# Design review: a minibinder against Cu-Zn superoxide dismutase

Target, a eukaryotic superoxide dismutase [Cu-Zn]: MSLFAVAVLTGMVTGTIHFSQECPTCVVDVRGELRGLSKGLHGFHVHESGDMTSGCTSMGSHYNPFRMTHGGPTDTVRHVGDLGNIVAGADGIAKVDITDKLISLSGKYSILGRGLIVHADPDDLGRGGFPDSLATGHAGARVGCGIILETAGDTSQDKRLVQILKSEIQEIRDKEKSEQETWDGLDWATVLG

Starting binder: GIEARLRRLERKWNAALRRLRKRGKEGSPAFQLMKFFPPSIMVSPSQSRRAKIAAARILFRAAKRLLAKAKKGSPEYEAYKLIIELAELLLESV

This is the structural model for those sequences.
């Protein structure tokens, strides 16, 4: 059974990255387009958390469930999240077309719900000799990020989720209206008495 | 419609970002969420239906949690209300 996901990246760099996996043990295809990048190589990684409450920073470190050092996507020793570099042209556009055998959309080590980050600088693949080469690839600032969310499923599940979220939003609005009406109903003559 | 609501939201959004910046709140979750989820990009017709739903879920759940902890009347409190408005607009635009 095929699995699909999407990450909508925002920040200085924007775009959409699609993930597909034909079976639980199959490779994952990673495809899409990012805009707003300087020309050249940019580190491209799955990070452990989808938490965006501090922007890209709250997404934590590279997804590394097996406690390896940083490497490139073809290295035996790498983080699960180490997808290497993407390449932007002079127009600032990177067309992403990656196939990876270590990431998965299913199972215990699924990347669903985790962060996807593009970096300002090239990933040195752990070989650059900098203090942070074996931790981050010396890839620099996080210039775009998004959460990897499952998109494969039937339309009825999407409709149910939309209705749940709309209902929860309405509950907050109803609570705010009730609180405002209580405040607006104060008798200023009595209060000032 | 959707476009009129988007324009009103963008005006309030940009004003809230300026207010947060003036108060030295660029490091706050409110500022960071607003910076990374600009309404015009998120609501754009070029965004897929499922990407809009995914974004709305993330934005709403984060803003709801943070709104509950924020001081009423603070710039952050008002920003979280705007983030919830974006989540609602995303859901209505699908």
């Amino acid at each position: 059974m095929s699995l699909f996901a999407v990450a909508v990246l925002t920040g200085m760099v924007t775009g959409t990255i699609h993930f597909s996996q034909e079976c639980p043990t199959c490779v994952v295809d990673v495809r899409g387009e990012l805009r707003g990048l300087s020309k050249g190589l940019h580190g491209f990684h799955v990070h452990e958390s989808g938490d965006m409450t501090s922007g890209c920073t709250s997404m934590g470190s590279h997804y590394n469930p097996f406690r390896m050092t940083h490497g490139g996507p073809t290295d035996t020793v790498r983080h699960v999240g180490d997808l290497g570099n993407i390449v932007a042209g002079a127009d600032g556009i990177a067309k992403v077309d990656i196939t990876d055998k270590l990431i998965s959309l299913s199972g215990k080590y699924s990347i669903l719900g985790r962060g996807l980050i593009v970096h300002a600088d090239p990933d040195d693949l752990g070989r650059g000799g900098f203090p942070d080469s074996l931790a981050t690839g010396h890839a620099g600032a996080r210039v775009g990020c998004g959460i990897i969310l499952e998109t494969a499923g039937d339309t009825s599940q999407d409709k149910r989720l939309v209705q749940i979220l709309k209902s929860e939003i309405q509950e907050i609005r109803d609570k705010e209206k009730s609180e405002q009406e209580t405040w607006d109903g104060l008798d200023w003559a009595t209060v000032l008495g | 419609g959707i476009e009129a609501r988007l324009r009103r939201l963008e005006r309030k959004w940009n004003a809230a970002l300026r207010r947060l910046r003036k108060r030295g709140k660029e490091g706050s979750p409110a500022f960071q969420l607003m910076k990374f989820f600009p309404p015009s990009i998120m609501v754009s017709p070029s965004q897929s239906r499922r990407a809009k739903i995914a974004a709305a879920r993330i934005l709403f759940r984060a803003a709801k949690r943070l709104l509950a902890k924020a001081k009423k009347g603070s710039p952050e409190y008002e920003a979280y209300k705007l983030i919830i408005e974006l989540a609602e607009l995303l859901l209505e635009s699908v």

Every structure and outcome here is computed by a structure prediction model, and no binding has been measured.

## Helix 4 and the target's sheet

The first design changes I to N at position 58 of the binder, and it ranks worse than the starting sequence. In the starting complex, I58 extends from helix 4 to rest against target I147 and L149, hydrophobic neighbours on one face of a strand. With asparagine there, the binder cannot be placed reliably. A likely reason is that the amide must give up water to sit on a surface that offers no hydrogen bonds in return. The starting sequence remains the template, the best design so far and the one that receives the next mutations.

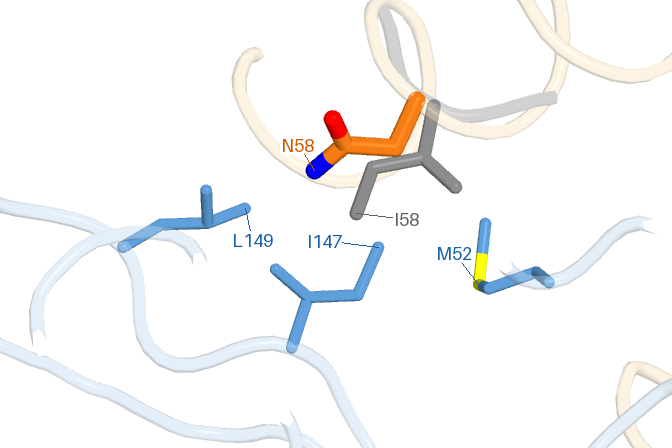
I to N at binder position 58, with the old side chain in gray, the new one in orange, and target M52, I147 and L149 in blue. These views use one predicted model apiece and draw its polar contacts as dashes; the text counts only contacts that most of the models share.

Combining M to I at position 42 with I to N at position 53 makes the modelled interaction much weaker. In the template, M42 on helix 3 lies against target V8 and T10, while I53 on helix 4 meets D158, L161 and V162 on a target helix. The variant has no dependable pose from which to read new contacts. Isoleucine may lack methionine's reach, or asparagine may suit the leucine and valine poorly, but the effects cannot be separated. Neither mutation is kept.

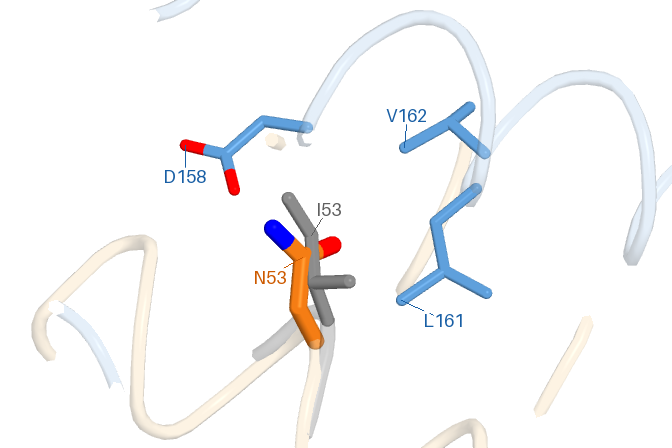
I to N at position 53, with the variant laid onto the template's pose beside target D158, L161 and V162.

With I to F at position 58, predicted affinity increases greatly. F58 touches the same target residues as the isoleucine, I147 and L149, so the gain plausibly comes from a broad ring covering them more fully. Contacts also shift elsewhere. Binder Q32 moves from target S54 to M52, binder P38 takes over from F36 in resting against target T10, and binder R50 reaches target F4, while binder P29 leaves target T53. This design becomes the template.

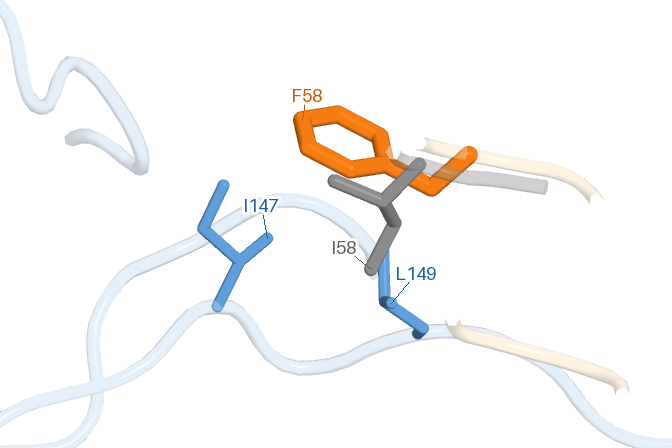
I to F at position 58, shown with target I147 and L149.

## Along the target's long helix

The next design carries R to F at position 57 and F to Y at position 60, and it ranks far worse. F57 keeps the arginine's contacts with target L161 and L165. Y60 retains target E168, I169 and I172, adds L165 and forms a hydrogen bond to E168. Meanwhile, binder I53 loses target L161, and the salt bridge from binder K72 to target E179 disappears. The pair may disturb how the helices lie together, though the local contacts do not explain so large a drop. The template is unchanged.

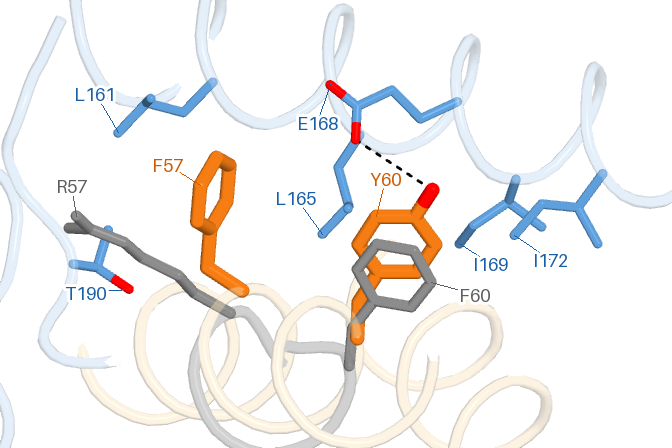
R to F at position 57 and F to Y at position 60, among target residues including L161, L165, E168, I169 and I172.

When K to N at position 72 accompanies L to Y at position 91, the modelled interface deteriorates. Loop residue K72 pairs with target E179, whereas the shorter, neutral asparagine finds no lasting partner. On helix 5, Y91 keeps the leucine's contacts with target V162, L165 and K166 and extends to I169. Binder R50 also gains a backbone hydrogen bond to target T151, and binder F60 reaches target L165. The lost charge pair or the tyrosine's bulk may outweigh these additions, and both mutations are dropped.

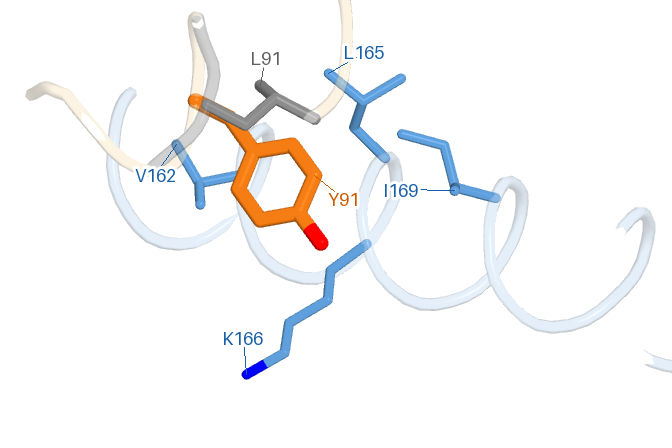
L to Y at position 91, beside target V162, L165, K166 and I169.

## Helix 2 and the target's loops

Changing K to R at position 35 leaves predicted affinity about the same. The lysine only grazes target T10, and the arginine is similarly marginal near target G55. Exchanging one long, positive side chain for another probably matters little at the rim of the interface. The template keeps K35.

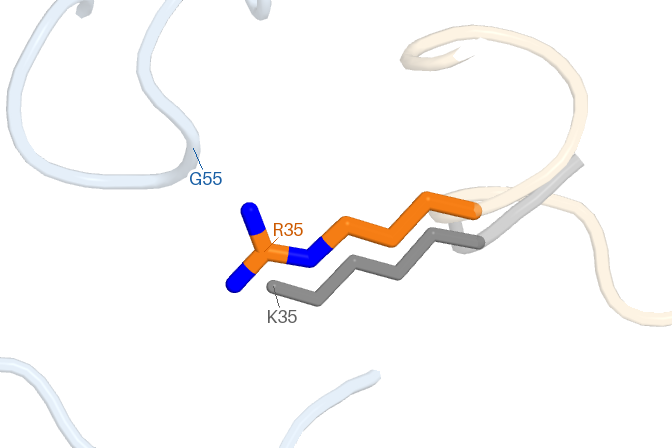
K to R at position 35, near target G55.

## Helices 4 and 5 across the sheet and long helix

A design with F to G at position 58 and E to N at position 88 ranks far worse and is set aside. Glycine removes the ring that covers target I147 and L149, and it also tends to destabilize helices. Asparagine removes the charge with which E88, lying against target I169, pairs with target R173. No trustworthy placement of the binder emerges, and either mutation could be responsible.

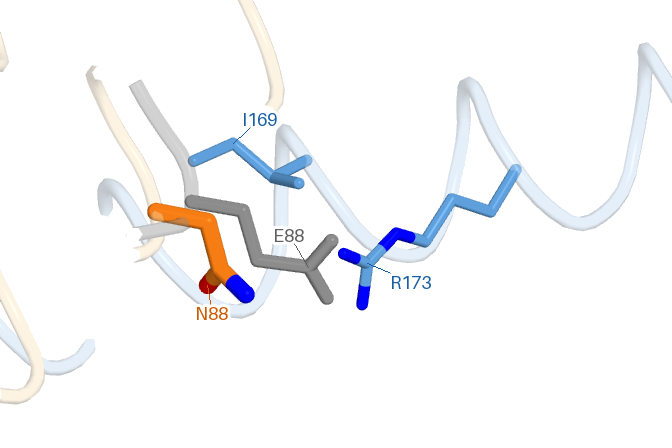
E to N at position 88, shown with target I169 and R173.

Predicted affinity decreases sharply with A to E at position 54 and F to N at position 60. In the template, the small A54 sits against target L149, and F60 spans target E168, I169 and I172. The variant's pose is too uncertain to interpret. Glutamate probably brings bulk and charge into a tight hydrophobic spot, while asparagine offers far less nonpolar surface than a ring. Their separate costs are unknown, and neither is carried forward.

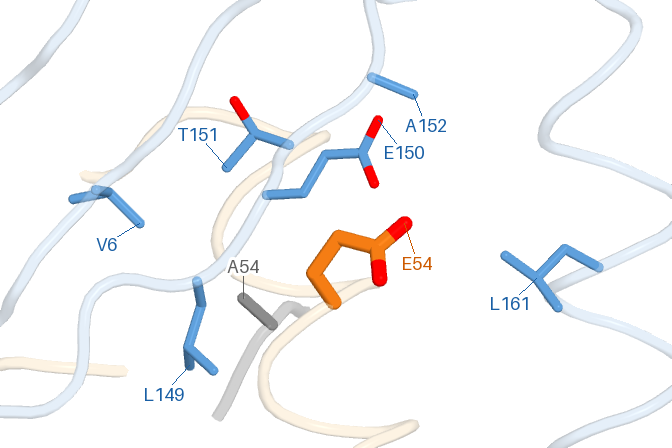
A to E at position 54, surrounded by target V6, L149, E150, T151, A152 and L161.

Pairing M to V at position 42 with F to L at position 60 makes the modelled interface deteriorate markedly. V42 only brushes target V8, where methionine makes firm contact, and L60 picks up target L165 but loses I172. Binder I84 now reaches that residue, binder R50 trades target F4 for a salt bridge with D158, and binder Q32 loses target M52. Both replacements are hydrophobic, which suggests that reach or shape matters at one or both sites. The template stays as it is.

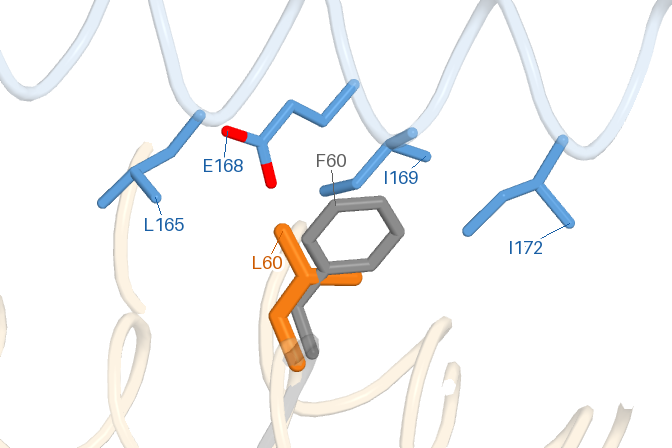
F to L at position 60, facing target L165, E168, I169 and I172.

With R to K at position 57 and E to D at position 92, the modelled interaction gets stronger. K57 lies along target L161 and L165 as the arginine does, presumably through its hydrocarbon stem. E92 hardly engages target K166, but the shorter D92 forms a salt bridge with it, and another appears between binder K81 and target E176. Better charge pairing along helix 5 is a reasonable explanation, although neither mutation is tested alone. Both join F58 in the new template.

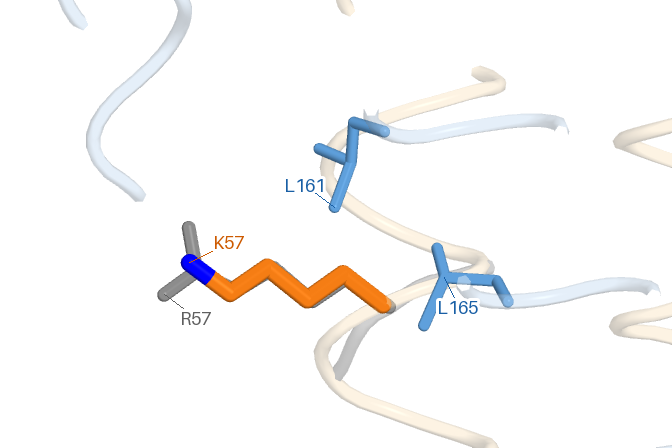
R to K at position 57, alongside target L161 and L165.

The design that changes F to L at position 58 and L to V at position 91 ranks far worse than this template. L58 still touches target L149 but no longer I147, and V91 keeps target L165 and K166 but loses V162. Binder I84 also leaves target I169, and binder K81 separates from target E176. The smaller side chains seem to leave hydrophobic surface uncovered on both the sheet and the helix. Neither is retained.

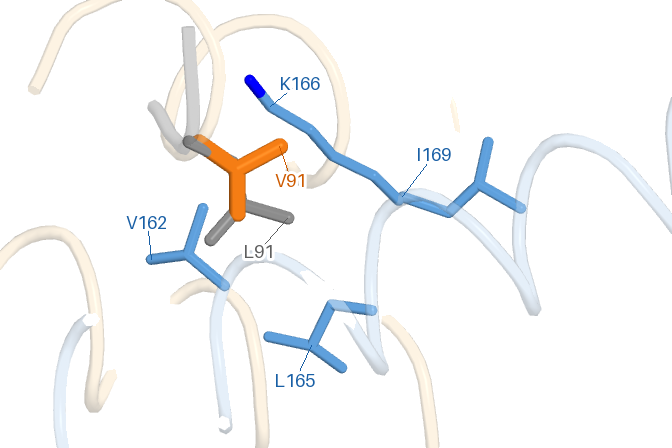
L to V at position 91, shown with target V162, L165, K166 and I169.

## The flanks formed by helices 2 and 5

After F to Q at position 36, the ranking is essentially unchanged. F36 makes a backbone hydrogen bond to target T10 and nestles against target M52, G55 and C145. Glutamine preserves these contacts except for G55, and adds hydrogen bonds to T10 and the backbone of C145. Binder R50 loses its hydrogen bond to the backbone of target A152, and binder K81 its pairing with target E176. The gains and losses may cancel, and the template keeps F36.

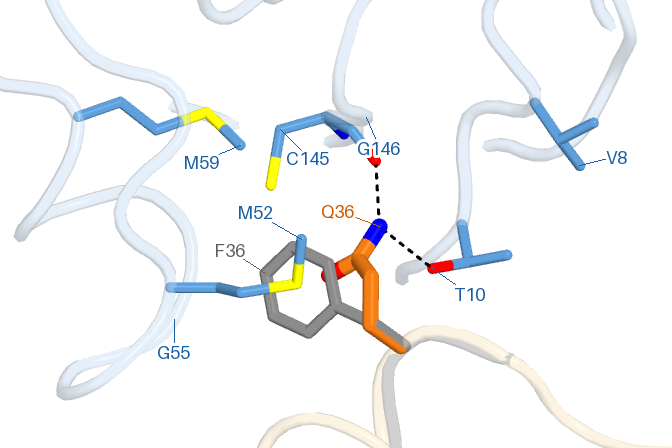
F to Q at position 36, among target residues including T10, M52, G55 and C145.

For Q to F at position 32 together with E to K at position 88, predicted affinity decreases steeply. In the template, Q32 touches target M52 and T53 and hydrogen-bonds to the backbone of G55, while E88 pairs with target R173. The variant adopts a different pose, with F32 against target D158, R160, L161 and I164, and K88 just skimming target D184. Repulsion from R173, the lost hydrogen bond or the ring's preference for another patch could drive the move. Both mutations are discarded.

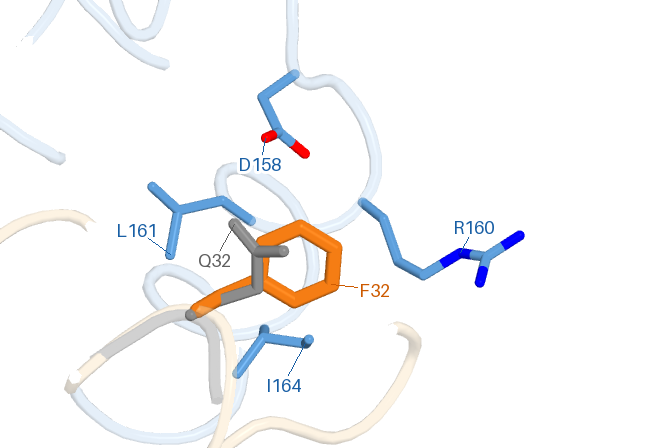
Q to F at position 32, with the old binder laid onto the new pose near target D158, R160, L161 and I164.

## Early helix 4 and the loop after helix 2

Mutating I to T at position 53 leaves the modelled interaction about as strong as before. T53 keeps the contacts with target D158, L161 and V162 and adds a hydrogen bond to D158. Binder R49 and V94 gain contact with target D158 and V162 respectively, while binder R50 loses target F4 and binder K81 loses target E176. Threonine branches like isoleucine, which may let it fit this partly polar site. The earlier N53 lacks that shape, but its accompanying mutation clouds the comparison. I53 stays in the template.

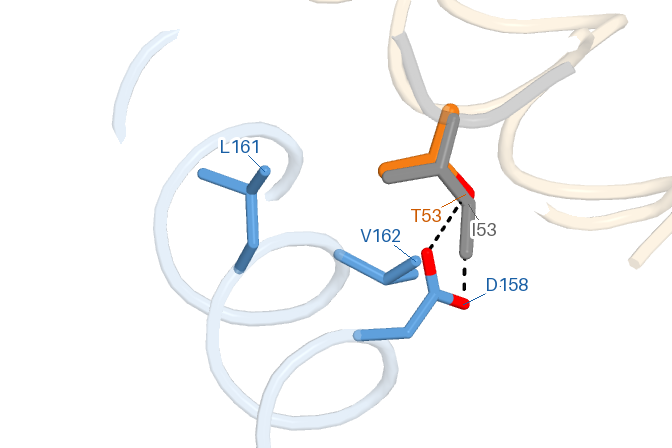
I to T at position 53, beside target D158, L161 and V162.

With P to L at position 38, the design ranks worse. The proline rests against target T10, whereas leucine makes no consistent contact with the target. Binder L33 gains target M52, and binder K81 again loses target E176. That salt bridge also vanishes in designs that rank level with the template, so the lost T10 contact or a more flexible loop is the likelier cause. P38 is retained.

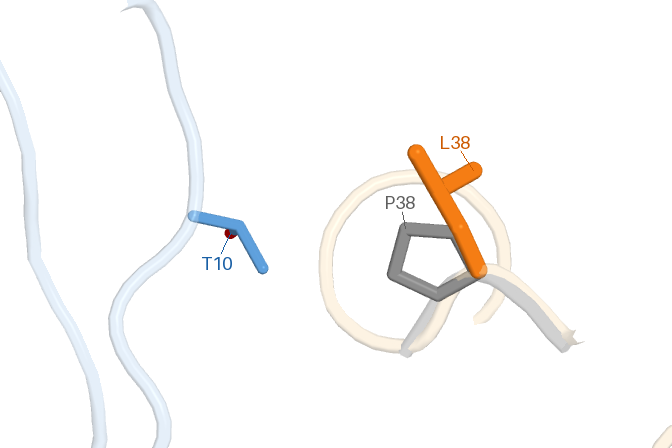
P to L at position 38, next to target T10.

## The whole interface

The best design combines I to F at position 58, R to K at position 57 and E to D at position 92. It ranks far better than the start, and its interface is predicted with confidence.

Final binder: GIEARLRRLERKWNAALRRLRKRGKEGSPAFQLMKFFPPSIMVSPSQSRRAKIAAAKFLFRAAKRLLAKAKKGSPEYEAYKLIIELAELLLDSV

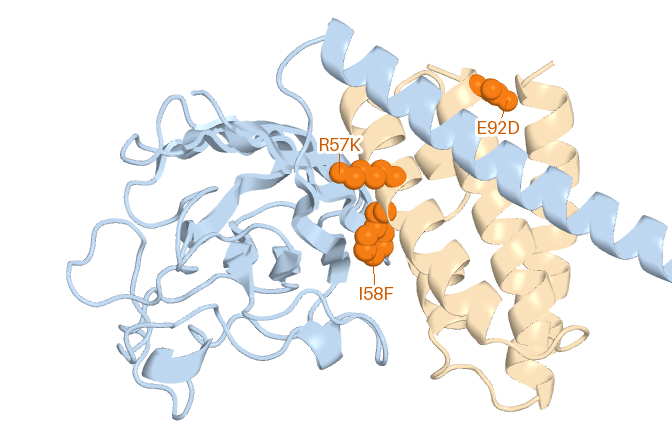
The final complex, with the target in pale blue, the binder in pale orange and the side chains that differ from the start as orange spheres.

On the target's sheet, the predictions favor broad hydrophobic cover. The clearest case is phenylalanine at binder position 58, over target I147 and L149. Evidence from paired mutations also supports a small alanine at 54 and a long methionine at 42.

Along the target's long helix, they favor binder F60 and L91, with K57 lying across target L161 and L165. Complementary charges border this surface: binder E88 with target R173, binder D92 with target K166, and binder K72 with target E179. These preferences all come from paired mutations, so each is less certain individually.

Elsewhere, the predictions prefer proline to leucine at binder position 38, and they tolerate arginine at 35, glutamine at 36 and threonine at 53. They argue against shrinking the side chains at 42, 58, 60 and 91, putting polar residues over target I147 and L149, or removing or reversing the bordering charges. Extra contacts alone are a poor guide, since the designs with tyrosine at 60 or 91 gain some and still rank worse.